# Side-chain replacements in a minibinder against ecotin-like protein 2

The target is ecotin-like protein 2 from Leishmaniinae.

Target sequence: MPAGMSDAAGKTLADFKAPYPEPTSQQRRYVIFLDPKGDSKELNDYKVELIPGRVEKVDGTNVYRMGGNIEERTIDGWGYPYYIVTLTTMSGTLMMPLGDAALKRPRFVAMNTKNLYRYNSRLPIVVYMPKDGELRYRIWTVKSTGSGTAKSTKAREM

Starting binder sequence: GRITFTLSYTPKGSSNSQKFDTDDGLFLVEYDDEDKILKIYRVTEEDDKMKFTKIAKFKKKLKPYKEVDLEIEIN

Predicted starting complex, target first:
Amino acid sequence: MPAGMSDAAGKTLADFKAPYPEPTSQQRRYVIFLDPKGDSKELNDYKVELIPGRVEKVDGTNVYRMGGNIEERTIDGWGYPYYIVTLTTMSGTLMMPLGDAALKRPRFVAMNTKNLYRYNSRLPIVVYMPKDGELRYRIWTVKSTGSGTAKSTKAREM
Amino acid sequence: GRITFTLSYTPKGSSNSQKFDTDDGLFLVEYDDEDKILKIYRVTEEDDKMKFTKIAKFKKKLKPYKEVDLEIEIN
């Protein structure tokens, strides 16, 4: 496989044949497939950040964060993890916006999370989001190895 | 300066790392339960890339489901 080409193209969750729960009527199920990097590099050189959040109309001055939680579950008998996200309310600082910064615009307001996850390309990352949320993610890499992007990526709904 | 990290460890979980945004910068702390090692990285952002560089390594066993304060000295 050429470097940088994703083996994840064409994969679906059904390919893994594990009984992931169906989303409820209030959820959307998102799946992230990670590019293989080799076992040693995945263990040592990469980390995954999950970034749940919601698009809100907010000013440009204050710092906003989305409340909520990421709960890790496992599929009984399989040991495969999946994640259930709760989004609650947005909080922000109390600065008075002035001028153009007072204009409210749609902005992604991320949940402030502490955990980074192991990079494991052998399993999909399966996340159940509330319908009004958006899931992004970011790959962290060891300094002075290869390139990547700091930008978050929208996860695909499946 | 001294930095304190409040760490938690959940066995069999998919997270082995926690990020800490401090006055002295952004840090990542990784726990390897197989070898009982904590590793500490400074995180930098270089042209929209998040990069981590190891700055310390300690032998230390974390107890499951208990929070532990780790204090380090950085010059």

The structures here are computed models, so read every effect on binding as a prediction, not a measurement.

1. Introduced into the binder, F52Y gives a predicted affinity that is severely compromised. In the parent sequence, F52 sits on strand 5, its backbone hydrogen-bonded to target T141 and K143 and its ring among D45, Y46, K47, W140, T141 and V142. Tyrosine adds only a hydroxyl, yet the variant cannot be placed reliably on the target. This site probably accommodates a polar ring tip poorly.

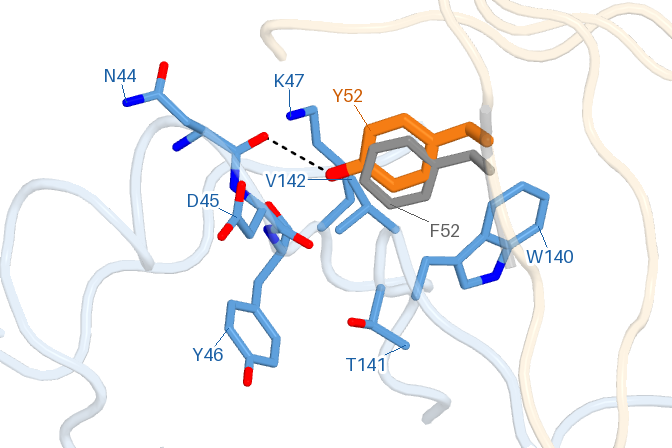
F52Y, with the old side chain in gray, the new one in orange and target residues, including K47, W140 and V142, in blue. In every panel, a dashed line is a polar contact in that particular model; only those that persist from model to model count as bonds in the text.

2. For F52L, the predicted change in binding is a large decrease. Again no dependable bound arrangement emerges, so there are no new contacts to inspect. Leucine is still hydrophobic, which suggests that the surface around target K47, W140 and V142 also needs the size and flat face of the ring.

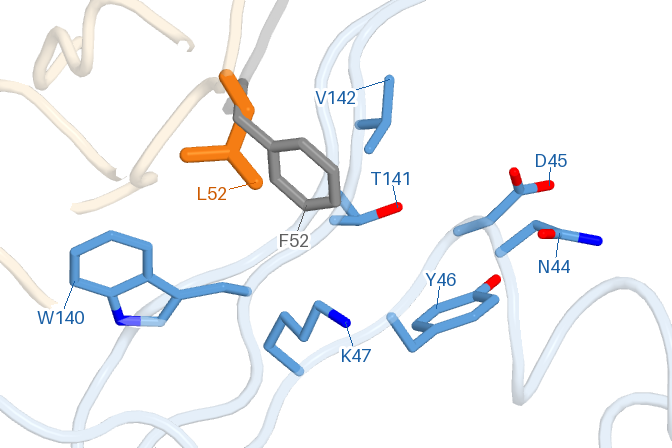
F52L among target residues including D45, K47, W140 and V142.

3. Here we have S14A, and in the model it appears to impair binding greatly. From a binder loop, S14 hydrogen-bonds to target E72 and Y83 through its hydroxyl, and to E72 and R118 through its backbone. With alanine, the binder's placement becomes uncertain. The hydroxyl probably anchors the loop in a way that a methyl group cannot.

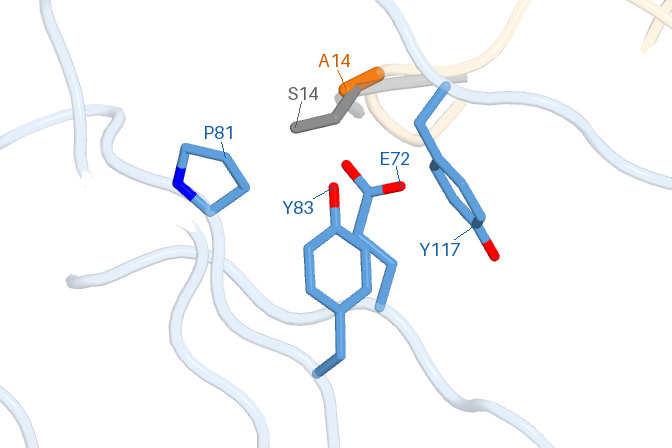
S14A beside target E72, P81, Y83 and Y117.

4. The E45L variant is predicted to be strongly affinity-reducing. Binder E45, on strand 4, has no persistent contact with the target, and the leucine variant yields no trustworthy complex. Exchanging a carboxylate for a hydrophobic group might affect the binder itself, but the contacts do not explain the result.

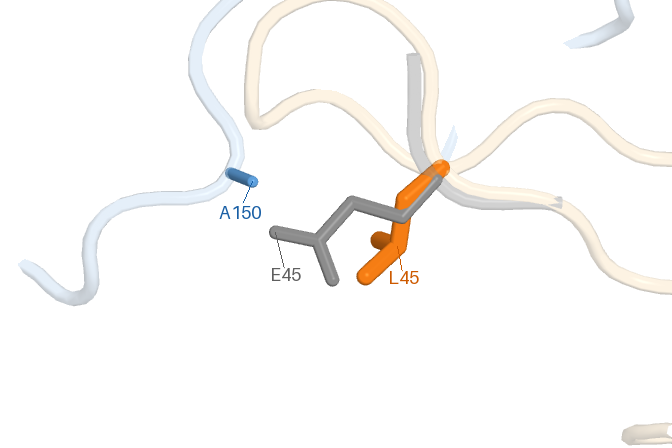
E45L near target A150, with the variant laid onto the earlier design's pose.

5. If you make D48H, predicted binding goes down sharply. In the parent sequence this loop aspartate only grazes target A150 and K151. Histidine finds no lasting partner, the binder shifts, and its K51 loses contact with target K143. A small acidic residue may suit this loop better than an imidazole, though such faint contacts are thin evidence.

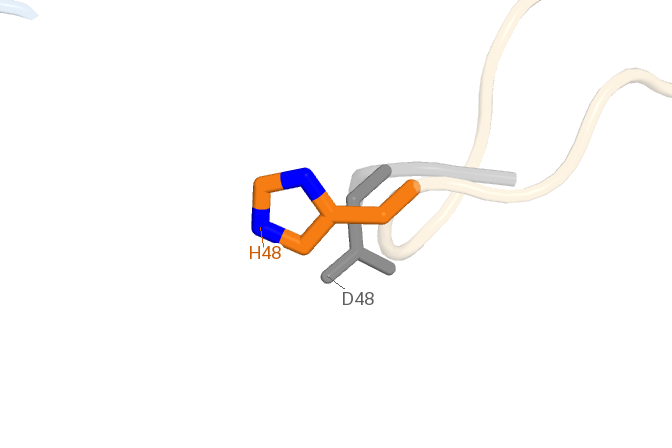
D48H, with the old binder laid onto the new pose and no target residue close enough to draw.

6. With E30Q in the binder, the modeled affinity is badly compromised. E30, on strand 3, forms a salt bridge with target K47, whereas glutamine, similar in shape but neutral, merely brushes V142. The binder moves, and its S14 loses the hydrogen bonds to target E72 and Y83. The charge pair thus seems to help position the whole interface.

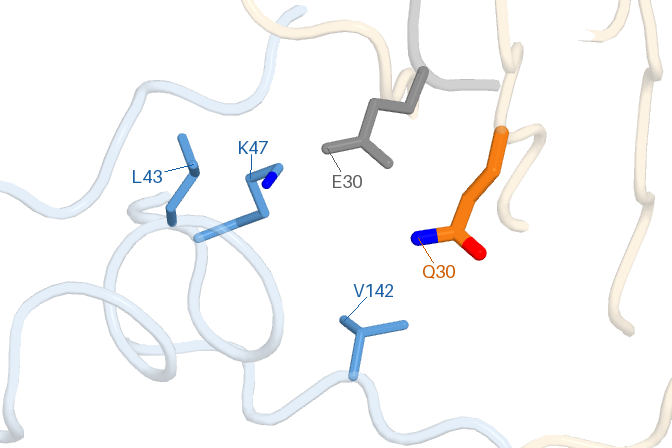
E30Q with target L43, K47 and V142.

7. The computed change in binding for K49I is an increase. On binder strand 5, lysine lies against target G148; isoleucine keeps that contact and adds A150. Binder D48 also settles against A150, while binder S17 leaves target K47 and binder K19 approaches the like-charged target R138. A branched, uncharged side chain plausibly fits the small residues of this target loop better. The variant becomes the parent sequence.

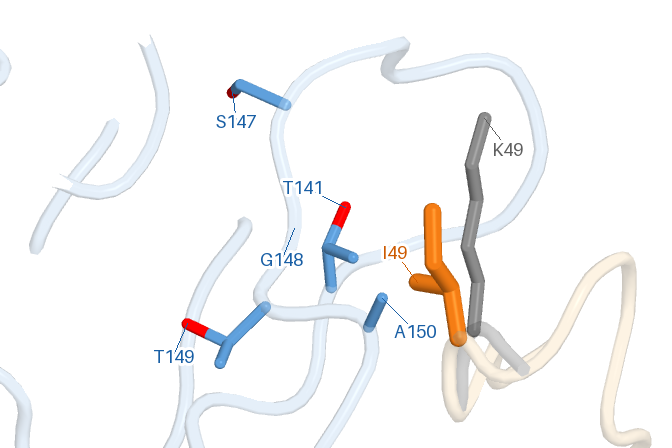
K49I beside target T141 and the loop from S147 to A150.

8. F52Y is now modeled alongside I49, and it appears to impair binding. This time the tyrosine can be placed: it keeps the backbone pairing and the contacts with target W140, T141 and V142, and hydrogen-bonds to the backbone of D45. However, it loses target K47, and binder D48 moves from target A150 to K151. The new bond apparently does not repay the disturbed packing.

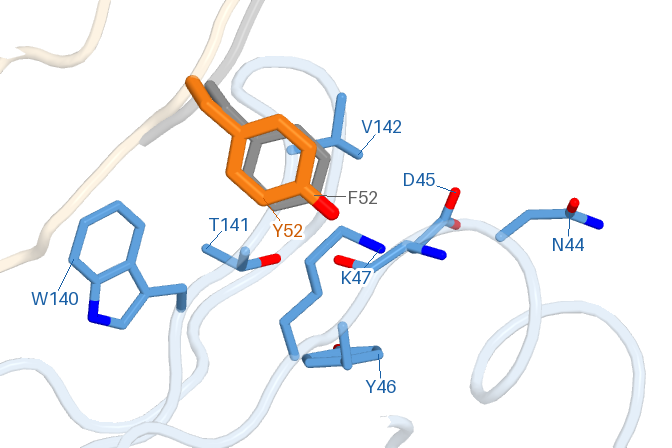
F52Y with target residues including D45, K47, W140 and V142.

9. The T53E variant comes out as affinity-enhancing in the prediction. Threonine, on binder strand 5, hardly reaches target K143, while glutamate lies along that lysine and forms a salt bridge with it. Binder K19 also no longer sits close to target R138. The longer side chain probably helps by engaging K143 more fully. E53 joins I49 in the parent sequence.

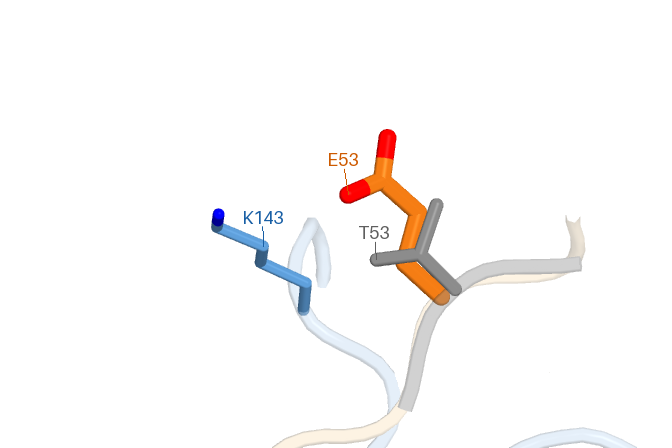
T53E next to target K143.

10. Make E53Y, and predicted binding stays about where it is. Tyrosine gives up the salt bridge but still rests against target K143. An aromatic face can cover the methylene chain of a lysine, so contact with K143 may matter more than the particular means of making it. The parent sequence keeps E53.

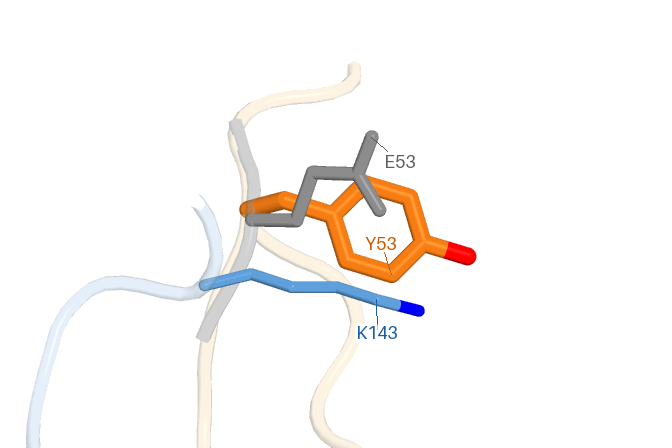
E53Y next to target K143.

11. Introducing K19Y lowers the expected affinity. From binder strand 2, K19 forms a salt bridge with target E49 and lies against K114, L116 and W140. Tyrosine retains only the backbone hydrogen bond with K114 and the contact with W140. Lysine seems suited to both jobs here, its flexible chain supplying packing and its amine meeting the acid.

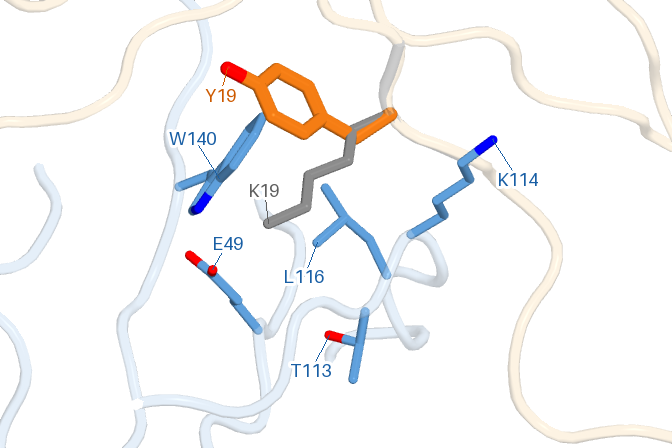
K19Y among target E49, T113, K114, L116 and W140.

12. For V43A, the model shows essentially no change in binding. Valine on binder strand 4 touches target W140, and so does alanine. Binder L26 now reaches W140 too, and binder S17 gains packing and a hydrogen bond with target K47, perhaps offsetting the lost bulk. V43 stays in the parent sequence.

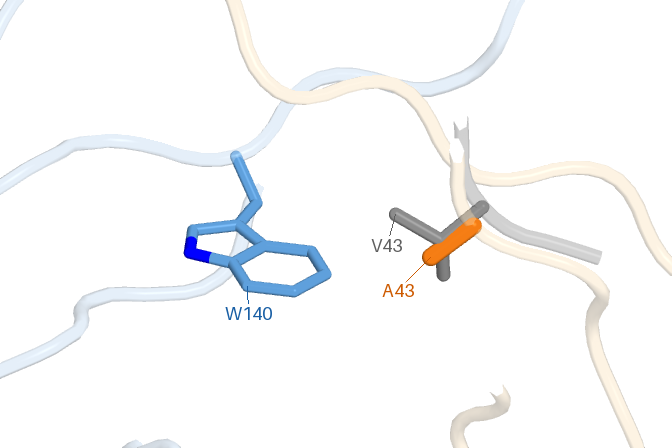
V43A beside target W140.

13. The replacement modeled next is S17L, and it appears to weaken binding severely. S17, on binder strand 2, pairs with target L116 backbone to backbone. Leucine preserves this and adds packing against K47 and L116, but binder T6 loses its hydrogen bond to target K114, and binder G13 and S14 lose theirs to R118. The extra bulk probably displaces the neighboring loop.

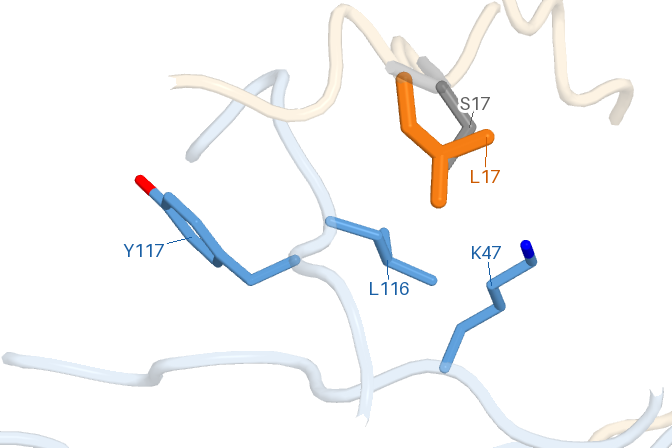
S17L with target K47, L116 and Y117.

14. L38V is predicted to be an affinity-enhancing replacement. Neither leucine nor the shorter valine at this strand 4 position makes sustained contact with the target. Elsewhere, binder N16 gains a hydrogen bond to target K47. Valine's preference for β-strands may subtly adjust the fold, but local contacts offer no explanation. V38 is carried forward with I49 and E53.

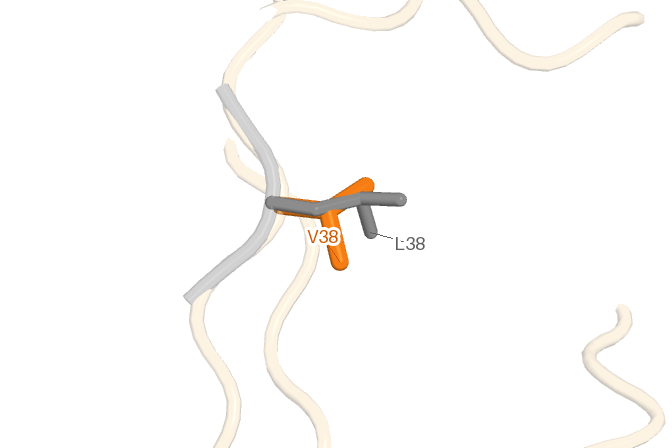
L38V, with no target residue near enough to be shown.

15. If you make S17N, computed binding falls steeply. In the current parent sequence, S17 both pairs with the backbone of target L116 and bonds to it through its hydroxyl. Asparagine trades the hydroxyl's bond for one to target K47 and presses against K47 and L116. As with leucine, binder T6, G13 and S14 lose bonds to target K114 and R118, which points to size more than polarity.

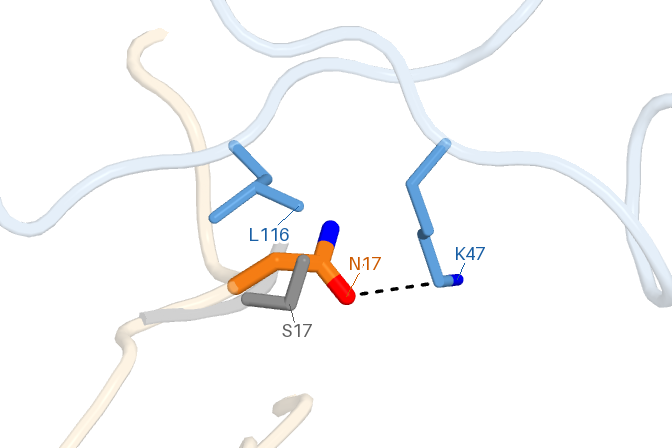
S17N with target K47 and L116.

16. Placed in the binder, S15D gives a much poorer predicted affinity. This loop serine sits against target N115 and Y117 and hydrogen-bonds to the backbone of L116. Aspartate keeps Y117 but otherwise turns to R118, touching it and bonding to its backbone. Hydrogen bonds from binder T6, G13 and S14 to target K114, R118 and Y83, respectively, disappear. A larger group that cannot donate serine's bond probably rearranges the loop.

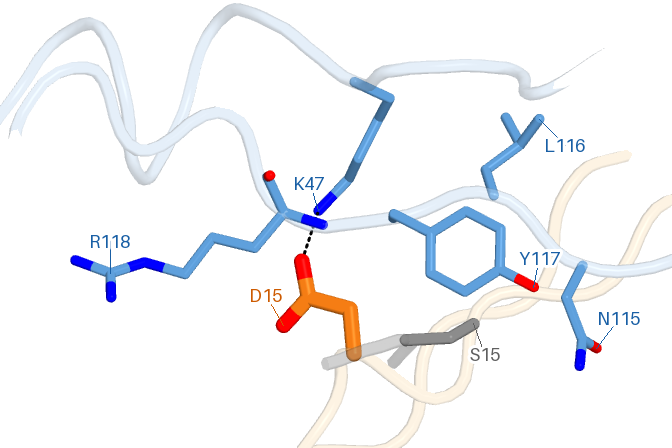
S15D with target K47 and the stretch from N115 to R118.

17. The expected change in binding for S15T is a decrease. Threonine contacts target N115, L116 and Y117, but despite having a hydroxyl it does not make serine's bond to the L116 backbone. Binder N16, S17 and Q18 also lose hydrogen bonds, although S14 gains one to target R118. Even an added methyl group seems enough to misalign this closely fitted segment.

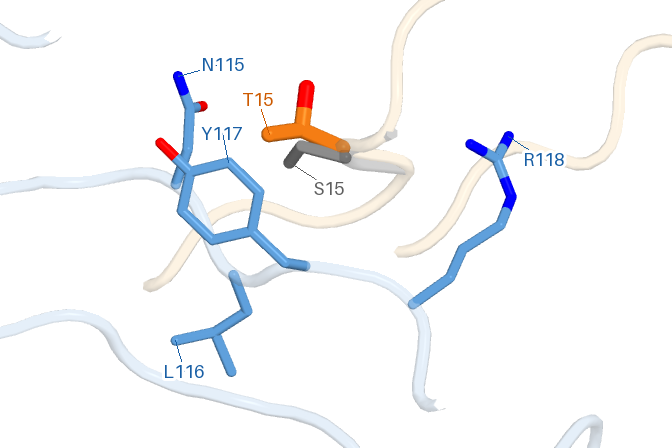
S15T beside target N115, L116, Y117 and R118.

18. When Q18N is modeled, it appears to impair binding. On binder strand 2, either amide touches target K114 and hydrogen-bonds to N115. The losses lie elsewhere: binder T6 and F20 let go of target K114, and binder N16 loses its bond to K47. Possibly the strand must adjust for the shorter side chain to reach the same partner.

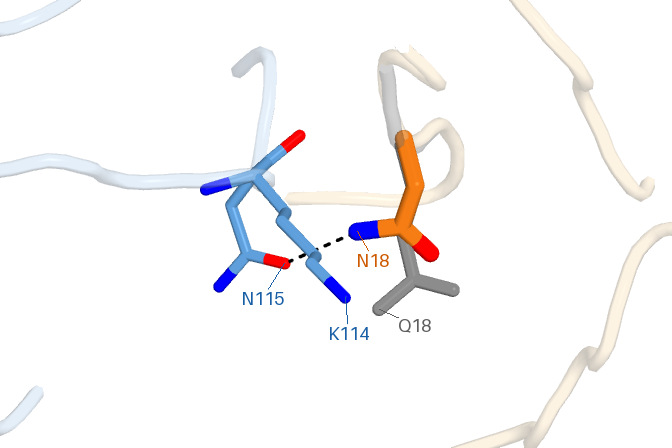
Q18N with target K114 and N115.

19. The I49P variant is computed to be affinity-reducing. Isoleucine rests against target G148, whereas proline meets I139 and T141, and binder M50 gains a backbone hydrogen bond with I139. Farther away, binder N16 loses its bond to target K47, and binder S17 and K19 each loosen their hold on L116. Proline's constrained backbone may reposition strand 5 at the expense of those contacts, and I49 is retained.

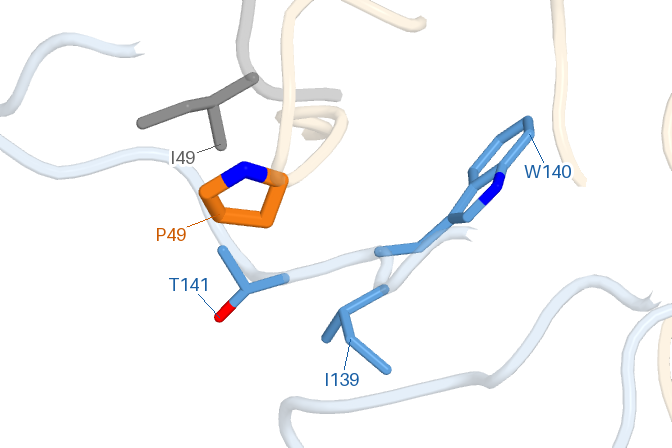
I49P near target I139, W140 and T141, with the old binder laid onto the new pose.

The best design overall carries L38V, K49I and T53E. It is predicted to bind far better than the starting binder, and its interface is modeled with confidence.

Final binder sequence: GRITFTLSYTPKGSSNSQKFDTDDGLFLVEYDDEDKIVKIYRVTEEDDIMKFEKIAKFKKKLKPYKEVDLEIEIN

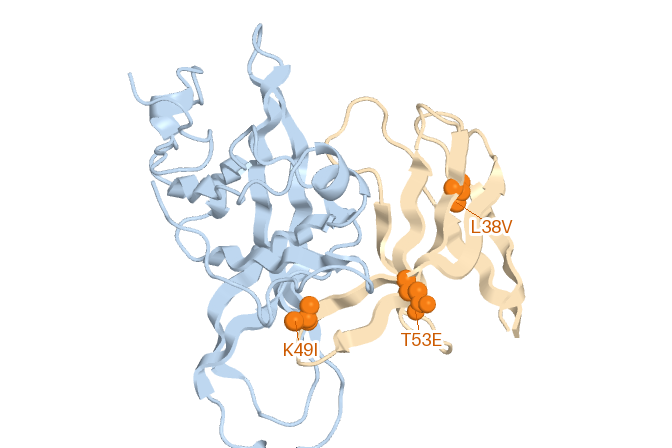
The whole final complex, with the target in pale blue, the binder in pale orange and the side chains that differ from the start as orange spheres.

For this target, the predictions favor a binder that pairs its backbone with the stretches K114 to R118 and T141 to K143. Along the first, they favor serine at binder positions 14, 15 and 17, where small hydroxyl groups reach target E72, Y83 and the backbone of L116. Glutamine is preferred at binder position 18, and lysine at 19, where it bridges to target E49.

Along the second stretch, the models favor phenylalanine at binder position 52, beside target W140 and V142, and isoleucine over lysine or proline at 49. Position 53 does best with a side chain long enough to lie along target K143, either glutamate or tyrosine. Elsewhere in the binder, glutamate is favored at 30 to meet target K47, position 43 accepts valine or alanine against W140, and valine at 38 appears to help indirectly.

The predictions argue against enlarging binder S15 or S17, removing the hydroxyl of S14, neutralizing E30, or exchanging F52 for tyrosine or leucine. They also favor leaving binder E45 and D48 alone, however peripheral these look. A new local contact is generally a poor trade when it costs the hydrogen bonds that hold the binder along target K114 to R118.